Client: Which surface of the target does this nanobody cover? The target is an acyl carrier protein from Amycolatopsis: MSEVTETVAEPTEVLDDRVVAGICAALESVLEAEVTDLGPETRLADAGLDSTGVLELLMQLEEALGIEFDAENLEMSHFESVGSLARFVSAEMAA

The starting binder is: EVQLVESGGGLVQPGGSLRLSCAASGFPPDDATMHWVRQAPGKGLEWIGRIDDDGKTYYAPSLKSLVTISRDNSKNTLYLQMNSLRAEDTATYYCVRADLLVIVLLLLHWGQGTTVTVSS

Structure prediction before any mutation:
């Protein structure tokens, strides 16, 4: 058995491709710029978002995903990276 | 703790005007960026505008001629003046306080909302 034992996908969190794609598209729209190679490790602060940009991002995600965010559930850690935001959005959709 | 309470909503006829208030409490006297955001029934959030800590205002282009944001620091109150109201302005209106941290973390504090219905 030469297969790597670590090939099993980790089930605790699997990012929904639609959510990640939606976040990346929304980021490009808010920044009014093409952004290549966005991934889960992309830090939102490094993309240059301010509070208006964050609000606009949330609005675009609600529209794209058909959800309504509950402002009381928003925490600082959700906006550290694309991956962090994707995990939060996915959890809101499942709840 | 931070609390934001919107008021002033209600039923208004098309073409009317309305002023919404957002009473703020429970946070340091520091000025902060304050936003107005609305959500129409069955729709997503829509940004209306903001007022920065220096008093400069910014508005969504589609609403710029219809709304005015102001703040009364002595009452720690944010206002949204809306004119020439239309049926599509029917929505719940929220005020939002943004704390911008030096280390790139952003806290958003939302009010509970006040509902405006524009109907004849």

Consultant: It covers a largely helical face, where the target's polar Ser51 and Thr52 sit beside hydrophobic Val54, Leu55 and Met59. Numbering runs sequentially along each chain, with no antibody scheme. Every structure and binding change here is computed, not measured.

Client: Step one changes the binder's histidine 35 to phenylalanine in CDR1 and valine 104 to tyrosine in CDR3. His35 hydrogen-bonds to target Ser51 and touches Thr52 and Leu55; Val104 meets target Ala45.

Consultant: Predicted affinity is lower, so the start remains the current lead. No reliable pose emerges. Phenylalanine cannot make histidine's hydrogen bond, but either edit could be responsible.

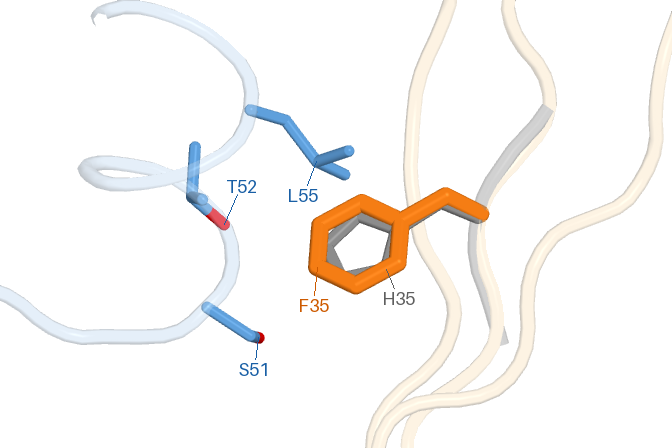
Histidine 35 to phenylalanine, overlaid on the earlier pose, with the old side chain gray, the new orange, and target Ser51, Thr52 and Leu55 blue. Here and below, any dashes link polar atoms that lie close in one sampled model; the text goes by what most predictions agree on, which may be fewer bonds.

Client: What about isoleucine 103 to glutamate with valine 104 to glycine? Of these CDR3 residues, only Val104 has a steady contact, with target Ala45.

Consultant: Predicted affinity is about the same, and neither is kept. Glu103 bonds to target Arg43 through its backbone, while Gly104 only grazes the surface. Losing His35's bond to target Ser51 may offset any benefit.

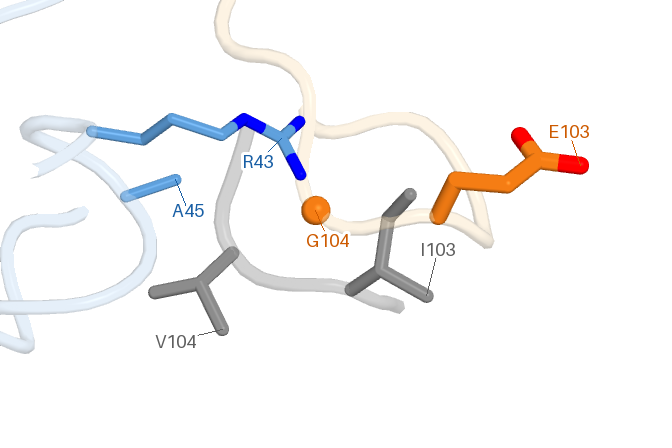
Isoleucine 103 to glutamate and valine 104 to glycine near target Arg43 and Ala45, with the old binder overlaid on the new pose.

Client: And alanine 98 to valine with leucine 106 to valine, both in CDR3? Ala98 brushes target Ser51; Leu106 rests on target Val54.

Consultant: A predicted gain makes this the current lead. Val98 reaches target Ser51, Val54 and Leu55, plausibly filling spare space. Val106 retains target Val54 and pairs backbones with Phe79. Either edit, or both, may help.

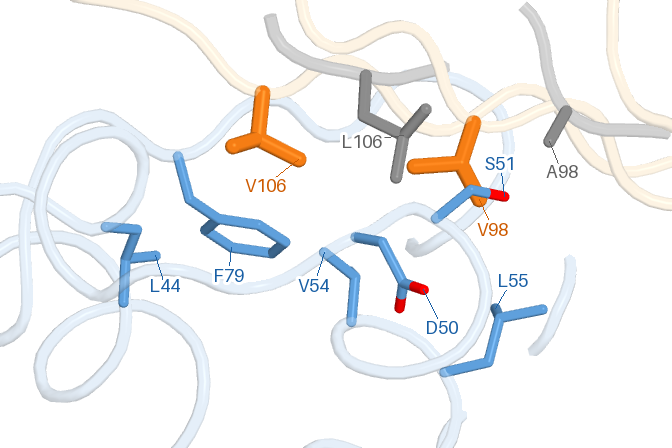
Alanine 98 to valine and leucine 106 to valine, with target Ser51, Val54, Leu55 and Phe79.

Client: Next come arginine 50 to histidine in CDR2 and leucine 108 to histidine in CDR3. Arg50 hydrogen-bonds to target Thr52; Leu108 touches target Phe79 and pairs backbones with Ser77.

Consultant: The predicted loss is large, and the pose is uncertain. Histidine may be too short at 50 or too polar at 108.

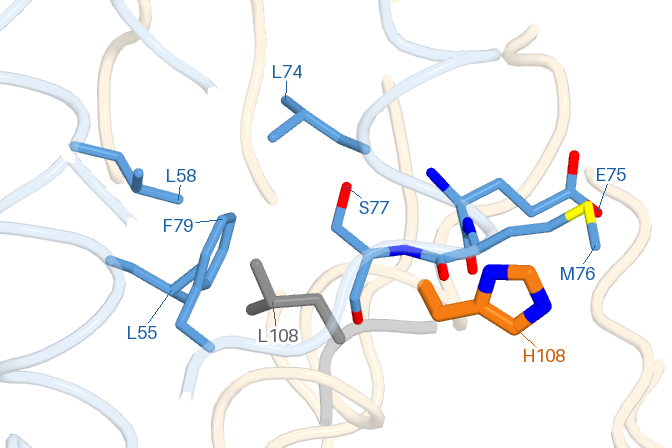
Leucine 108 to histidine, overlaid on the earlier pose near target Leu58, Ser77 and Phe79.

Client: How about valine 104 to glycine with valine 106 to isoleucine? Val104 now skims target Ala45, while Val106 holds target Val54 and Phe79.

Consultant: Predicted affinity is higher, and both enter the current lead. Ile106 keeps those contacts and adds target Leu44; Gly104 makes only glancing ones. The extra carbon may improve packing, though its effect isn't isolated.

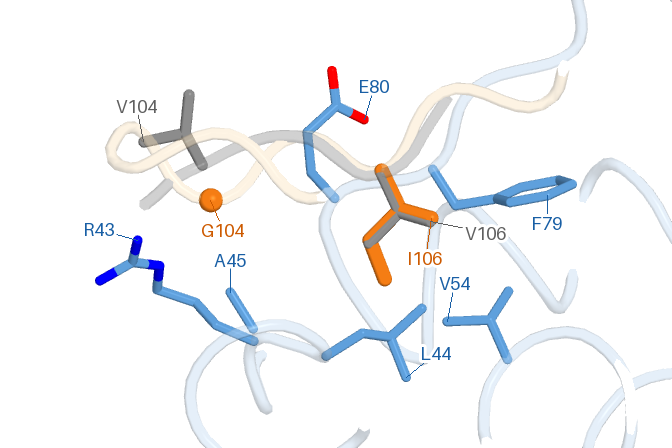
Valine 104 to glycine and valine 106 to isoleucine, with target Arg43, Leu44, Val54 and Phe79.

Client: Then valine 98 to leucine with isoleucine 103 to glutamate? Val98 contacts target Ser51, Val54 and Leu55; Ile103's backbone now bonds to target Arg43.

Consultant: The predicted effect is neutral, so the current lead stands. Leu98 adds a backbone bond to target Ser51, but packing on target Met59 thins elsewhere, perhaps cancelling it. Glu103 preserves the backbone bond.

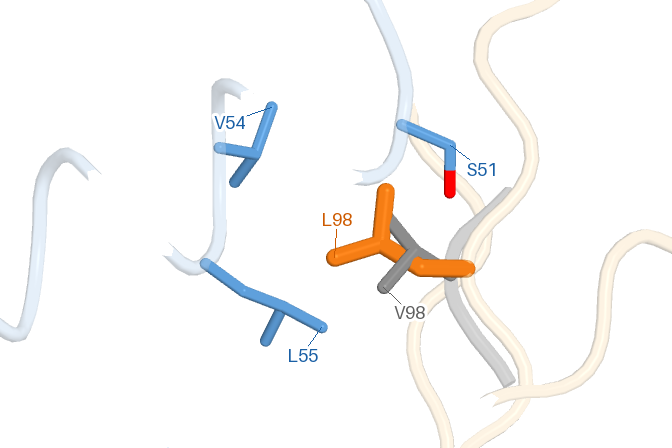
Valine 98 to leucine beside target Ser51, Val54 and Leu55.

Client: What of arginine 50 to glutamate with valine 96 to isoleucine? Arg50 bonds to target Thr52, and CDR3's Val96 lies against target Leu55.

Consultant: The pair is expected to reduce affinity. Both contacts survive, although binder Leu100 leaves target Ser51. Reversing a charge against this acidic target may be the cost.

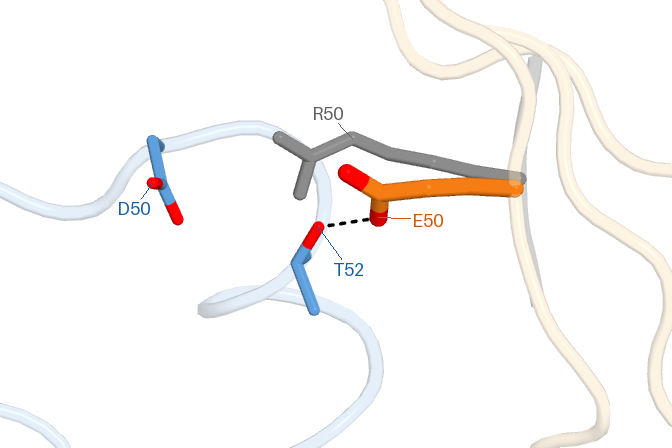
Arginine 50 to glutamate near target Asp50 and Thr52.

Client: And valine 98 to threonine with leucine 100 to tyrosine? Val98 covers target Ser51, Val54 and Leu55; CDR3's Leu100 touches target Asp50 and Ser51.

Consultant: The predicted effect is negative. Thr98 loses target Val54, Tyr100 shifts to target Ala45, and binder His35 releases target Ser51. Added polarity or bulk may unsettle this patch.

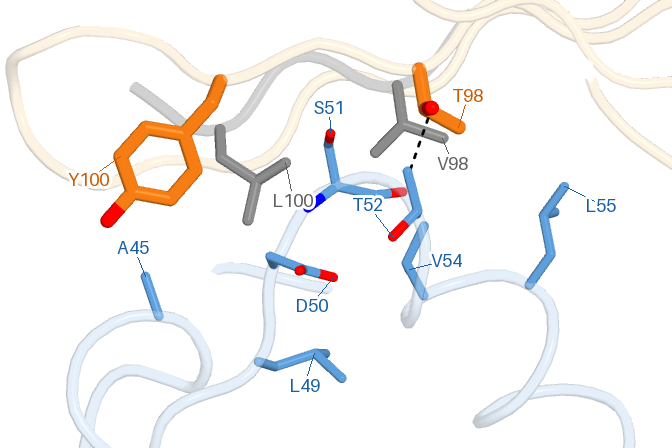
Valine 98 to threonine and leucine 100 to tyrosine, with target Ala45, Asp50, Ser51 and Val54.

Client: What does histidine 35 to glutamine do alone? The ring sits against target Ser51, Thr52 and Leu55.

Consultant: It brings a predicted loss. Gln35 keeps only target Leu55, and the hydrogen bonds from binder positions 35 and 50 disappear. Histidine seems to organize this polar site.

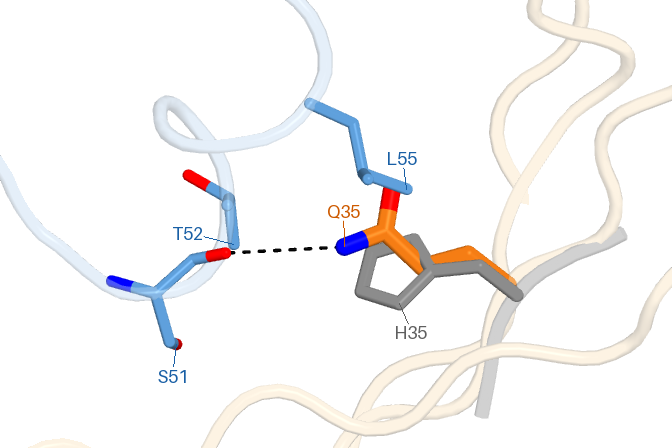
Histidine 35 to glutamine beside target Ser51, Thr52 and Leu55.

Client: And leucine 100 to histidine, where leucine meets target Asp50 and Ser51?

Consultant: Predicted affinity hardly moves, and leucine stays. His100 keeps target Asp50 and trades Ser51 packing for a hydrogen bond to Leu49's backbone, apparently an even exchange.

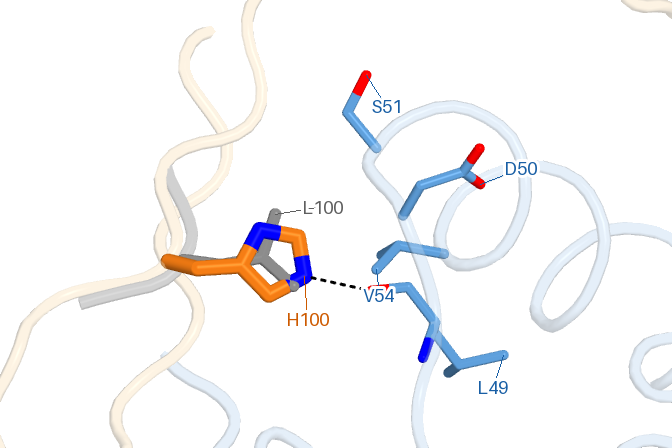
Leucine 100 to histidine near target Leu49, Asp50 and Ser51.

Client: The next step is isoleucine 106 to tyrosine. Ile106 touches target Leu44 and Val54 and bonds to Phe79's backbone.

Consultant: Predicted affinity is lower. Tyr106 keeps all three and adds target Ala45 and Leu49, so its contacts don't explain the loss. The ring may crowd binder Leu100, which slips off target Ser51.

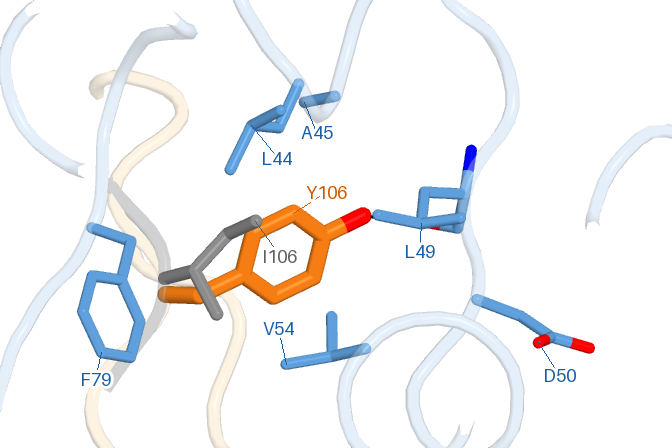
Isoleucine 106 to tyrosine among target Leu44, Ala45, Leu49, Val54 and Phe79.

Client: How about histidine 35 to methionine with arginine 50 to lysine? The originals hydrogen-bond to target Ser51 and Thr52, respectively.

Consultant: That is expected to reduce affinity sharply. With no dependable pose, I can only infer that disturbing both polar contacts is costly, even with the positive charge retained.

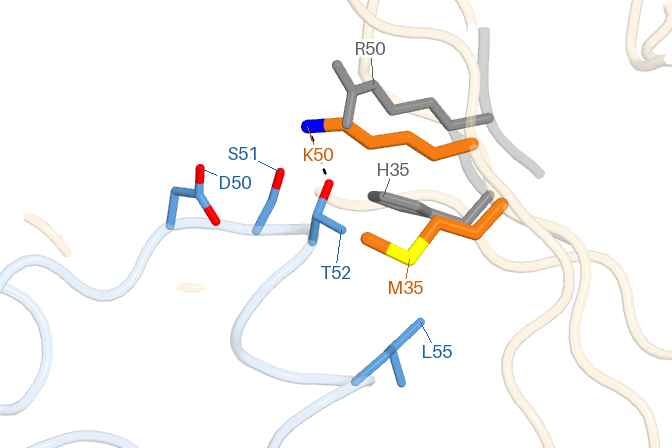
Histidine 35 to methionine and arginine 50 to lysine, overlaid on the earlier pose near target Ser51 and Thr52.

Client: And isoleucine 103 to glutamate with leucine 107 to tyrosine? Ile103 bonds to target Arg43; CDR3's Leu107 leans on target His78.

Consultant: There is no clear predicted change, and neither carries forward. Both contacts persist, probably because one uses the backbone and the other accepts another large side chain.

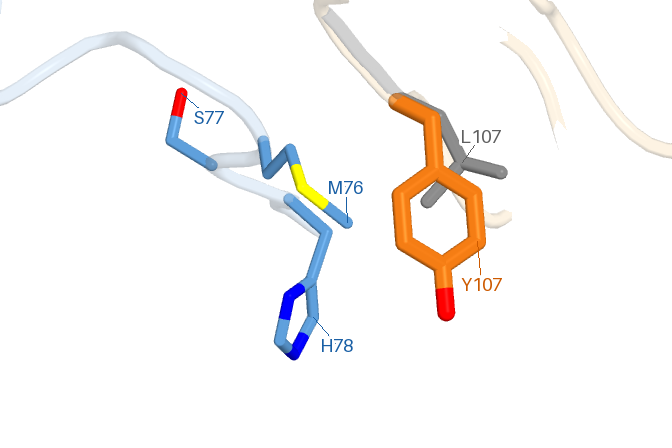
Leucine 107 to tyrosine beside target Met76, Ser77 and His78.

Client: What about leucine 100 to asparagine with leucine 105 to arginine? Leu100 contacts target Asp50 and Ser51; CDR3's Leu105 contacts target His78 and Glu80.

Consultant: Predicted affinity is far lower. Asn100 has no stable partner, and Arg105 forms a salt bridge with target Glu80 but loses His78. The charge pair probably cannot repay the lost packing.

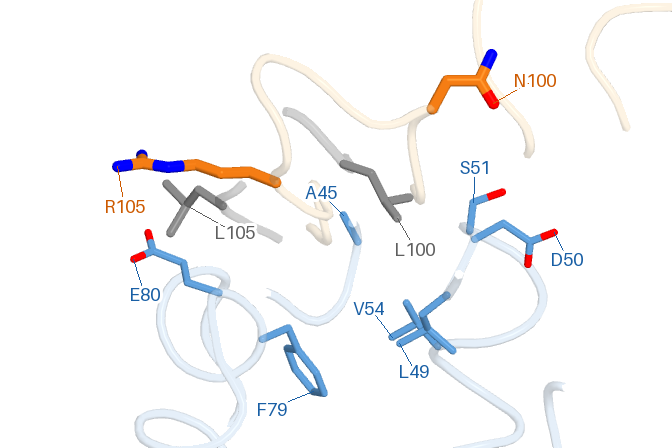
Leucine 100 to asparagine and leucine 105 to arginine, with target Asp50, Ser51 and Glu80.

Client: Then histidine 35 to tyrosine with valine 98 to isoleucine? Both originals touch target Ser51 and Leu55.

Consultant: The result is a predicted loss. Tyr35 hydrogen-bonds to target Ser51 and Thr52, and Ile98 keeps valine's contacts. However, the binder's framework Val37 and Trp47 lose target Met59 and Thr52, respectively, suggesting that extra bulk disturbs the fit.

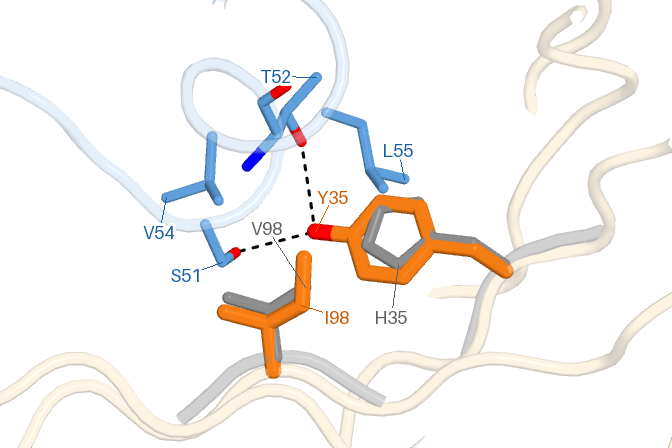
Histidine 35 to tyrosine and valine 98 to isoleucine, with target Ser51, Thr52, Val54 and Leu55.

Client: And leucine 107 to serine, at the contact with target His78?

Consultant: Its predicted effect is negative. Ser107 loses that contact and merely brushes target Met76. Since tyrosine appears tolerated, size probably matters here.

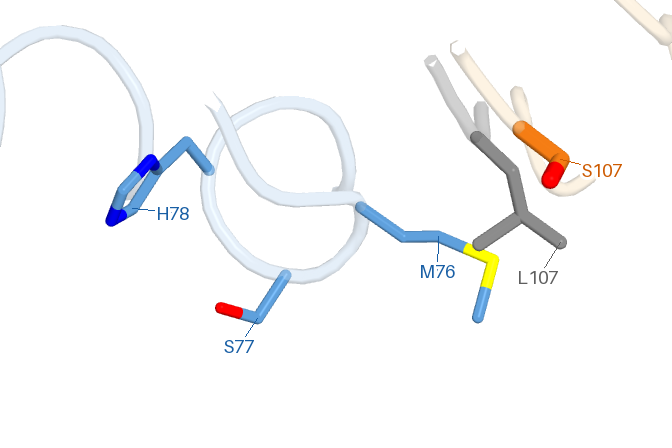
Leucine 107 to serine near target Met76, Ser77 and His78.

Client: What about leucine 108 to phenylalanine? Leu108 touches target Phe79 and shares a backbone bond with Ser77.

Consultant: It is expected to enhance affinity greatly, and becomes the current lead. Phe108 gives up the backbone bond but nestles among target Leu58, Leu74, Met76 and Phe79. The ring likely fills a hydrophobic pocket that leucine only borders.

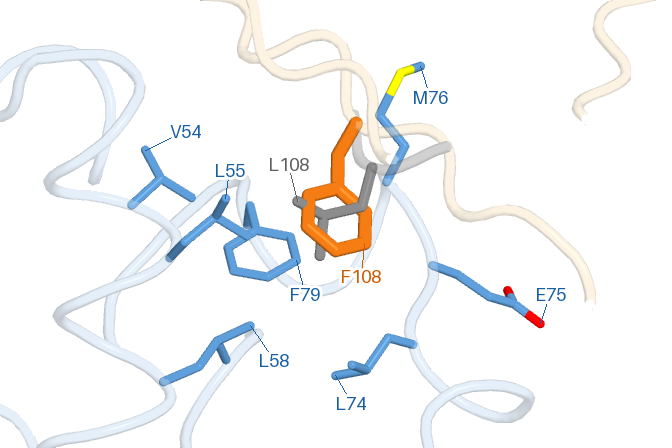
Leucine 108 to phenylalanine among target Leu58, Leu74, Met76 and Phe79.

Client: And glycine 104 to tryptophan? Gly104 just grazes target Arg43 and Ala45.

Consultant: A large predicted loss follows. Trp104 grazes the same residues, so its contacts offer little explanation. The loop may accommodate glycine or valine but not such a bulky ring.

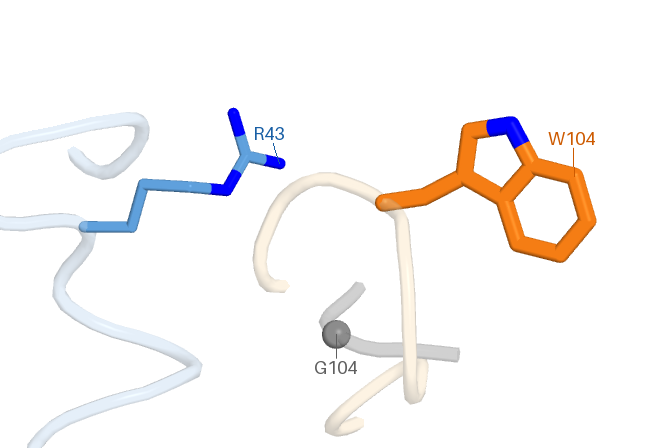
Glycine 104 to tryptophan near target Arg43, with the old binder overlaid on the new pose.

Client: What of leucine 101 to aspartate with phenylalanine 108 to leucine? CDR3's Leu101 has no steady contact; Phe108 occupies that target pocket.

Consultant: The predicted effect is strongly negative. Asp101 finds no partner, Leu108 retains only target Phe79, and binder His35 loses target Ser51. Removing the ring probably explains much of this, though aspartate may contribute.

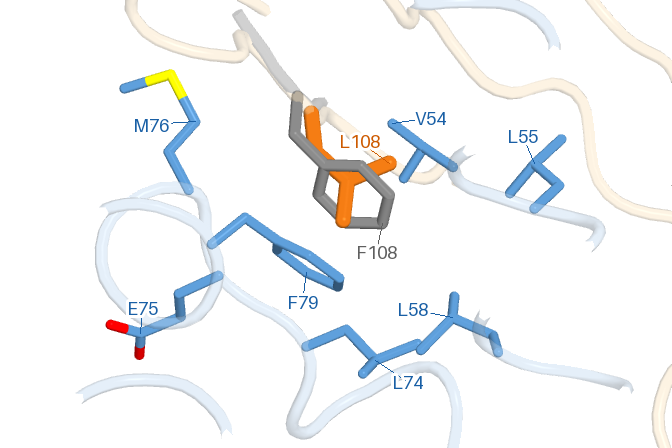
Phenylalanine 108 to leucine, with target Leu58, Leu74, Met76 and Phe79.

Client: Which design is best overall?

Consultant: The current lead, whose predicted affinity is far higher than the start's, with a confidently modelled interface. It carries alanine 98 to valine, valine 104 to glycine, leucine 106 to isoleucine and leucine 108 to phenylalanine: EVQLVESGGGLVQPGGSLRLSCAASGFPPDDATMHWVRQAPGKGLEWIGRIDDDGKTYYAPSLKSLVTISRDNSKNTLYLQMNSLRAEDTATYYCVRVDLLVIGLILFHWGQGTTVTVSS

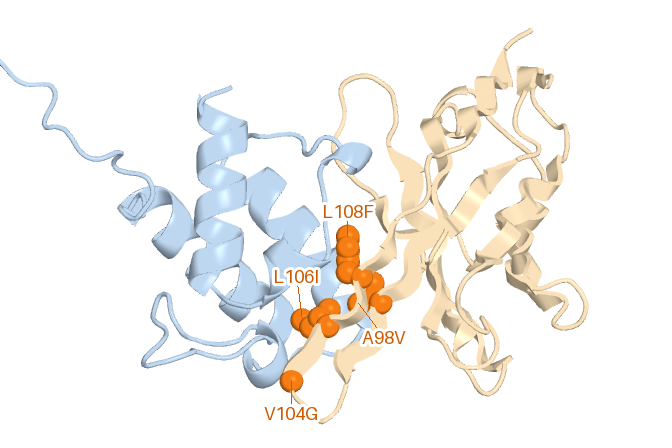
The whole final complex, with the target pale blue, the binder pale orange, and side chains that differ from the start as orange spheres.

Client: So what does this target want from a binder?

Consultant: The predictions favor fitted hydrophobic packing around a polar anchor. Binder His35 and Arg50 supply that anchor, hydrogen-bonding to target Ser51 and Thr52. The clearest single gain is aromatic Phe108, in the target's Leu58, Leu74, Met76 and Phe79 pocket. Branched Val98 and Ile106 suit the surface around target Val54, Leu100 covers target Asp50 and Ser51, and position 107 prefers a large side chain. Framework Val37, Leu45 and Trp47 cover target Met59.

The predictions disfavor replacing binder His35, putting bulky rings at 104 or 106, and shrinking 107 or 108. Extra hydrogen bonds or salt bridges are not expected to help when they cost existing packing.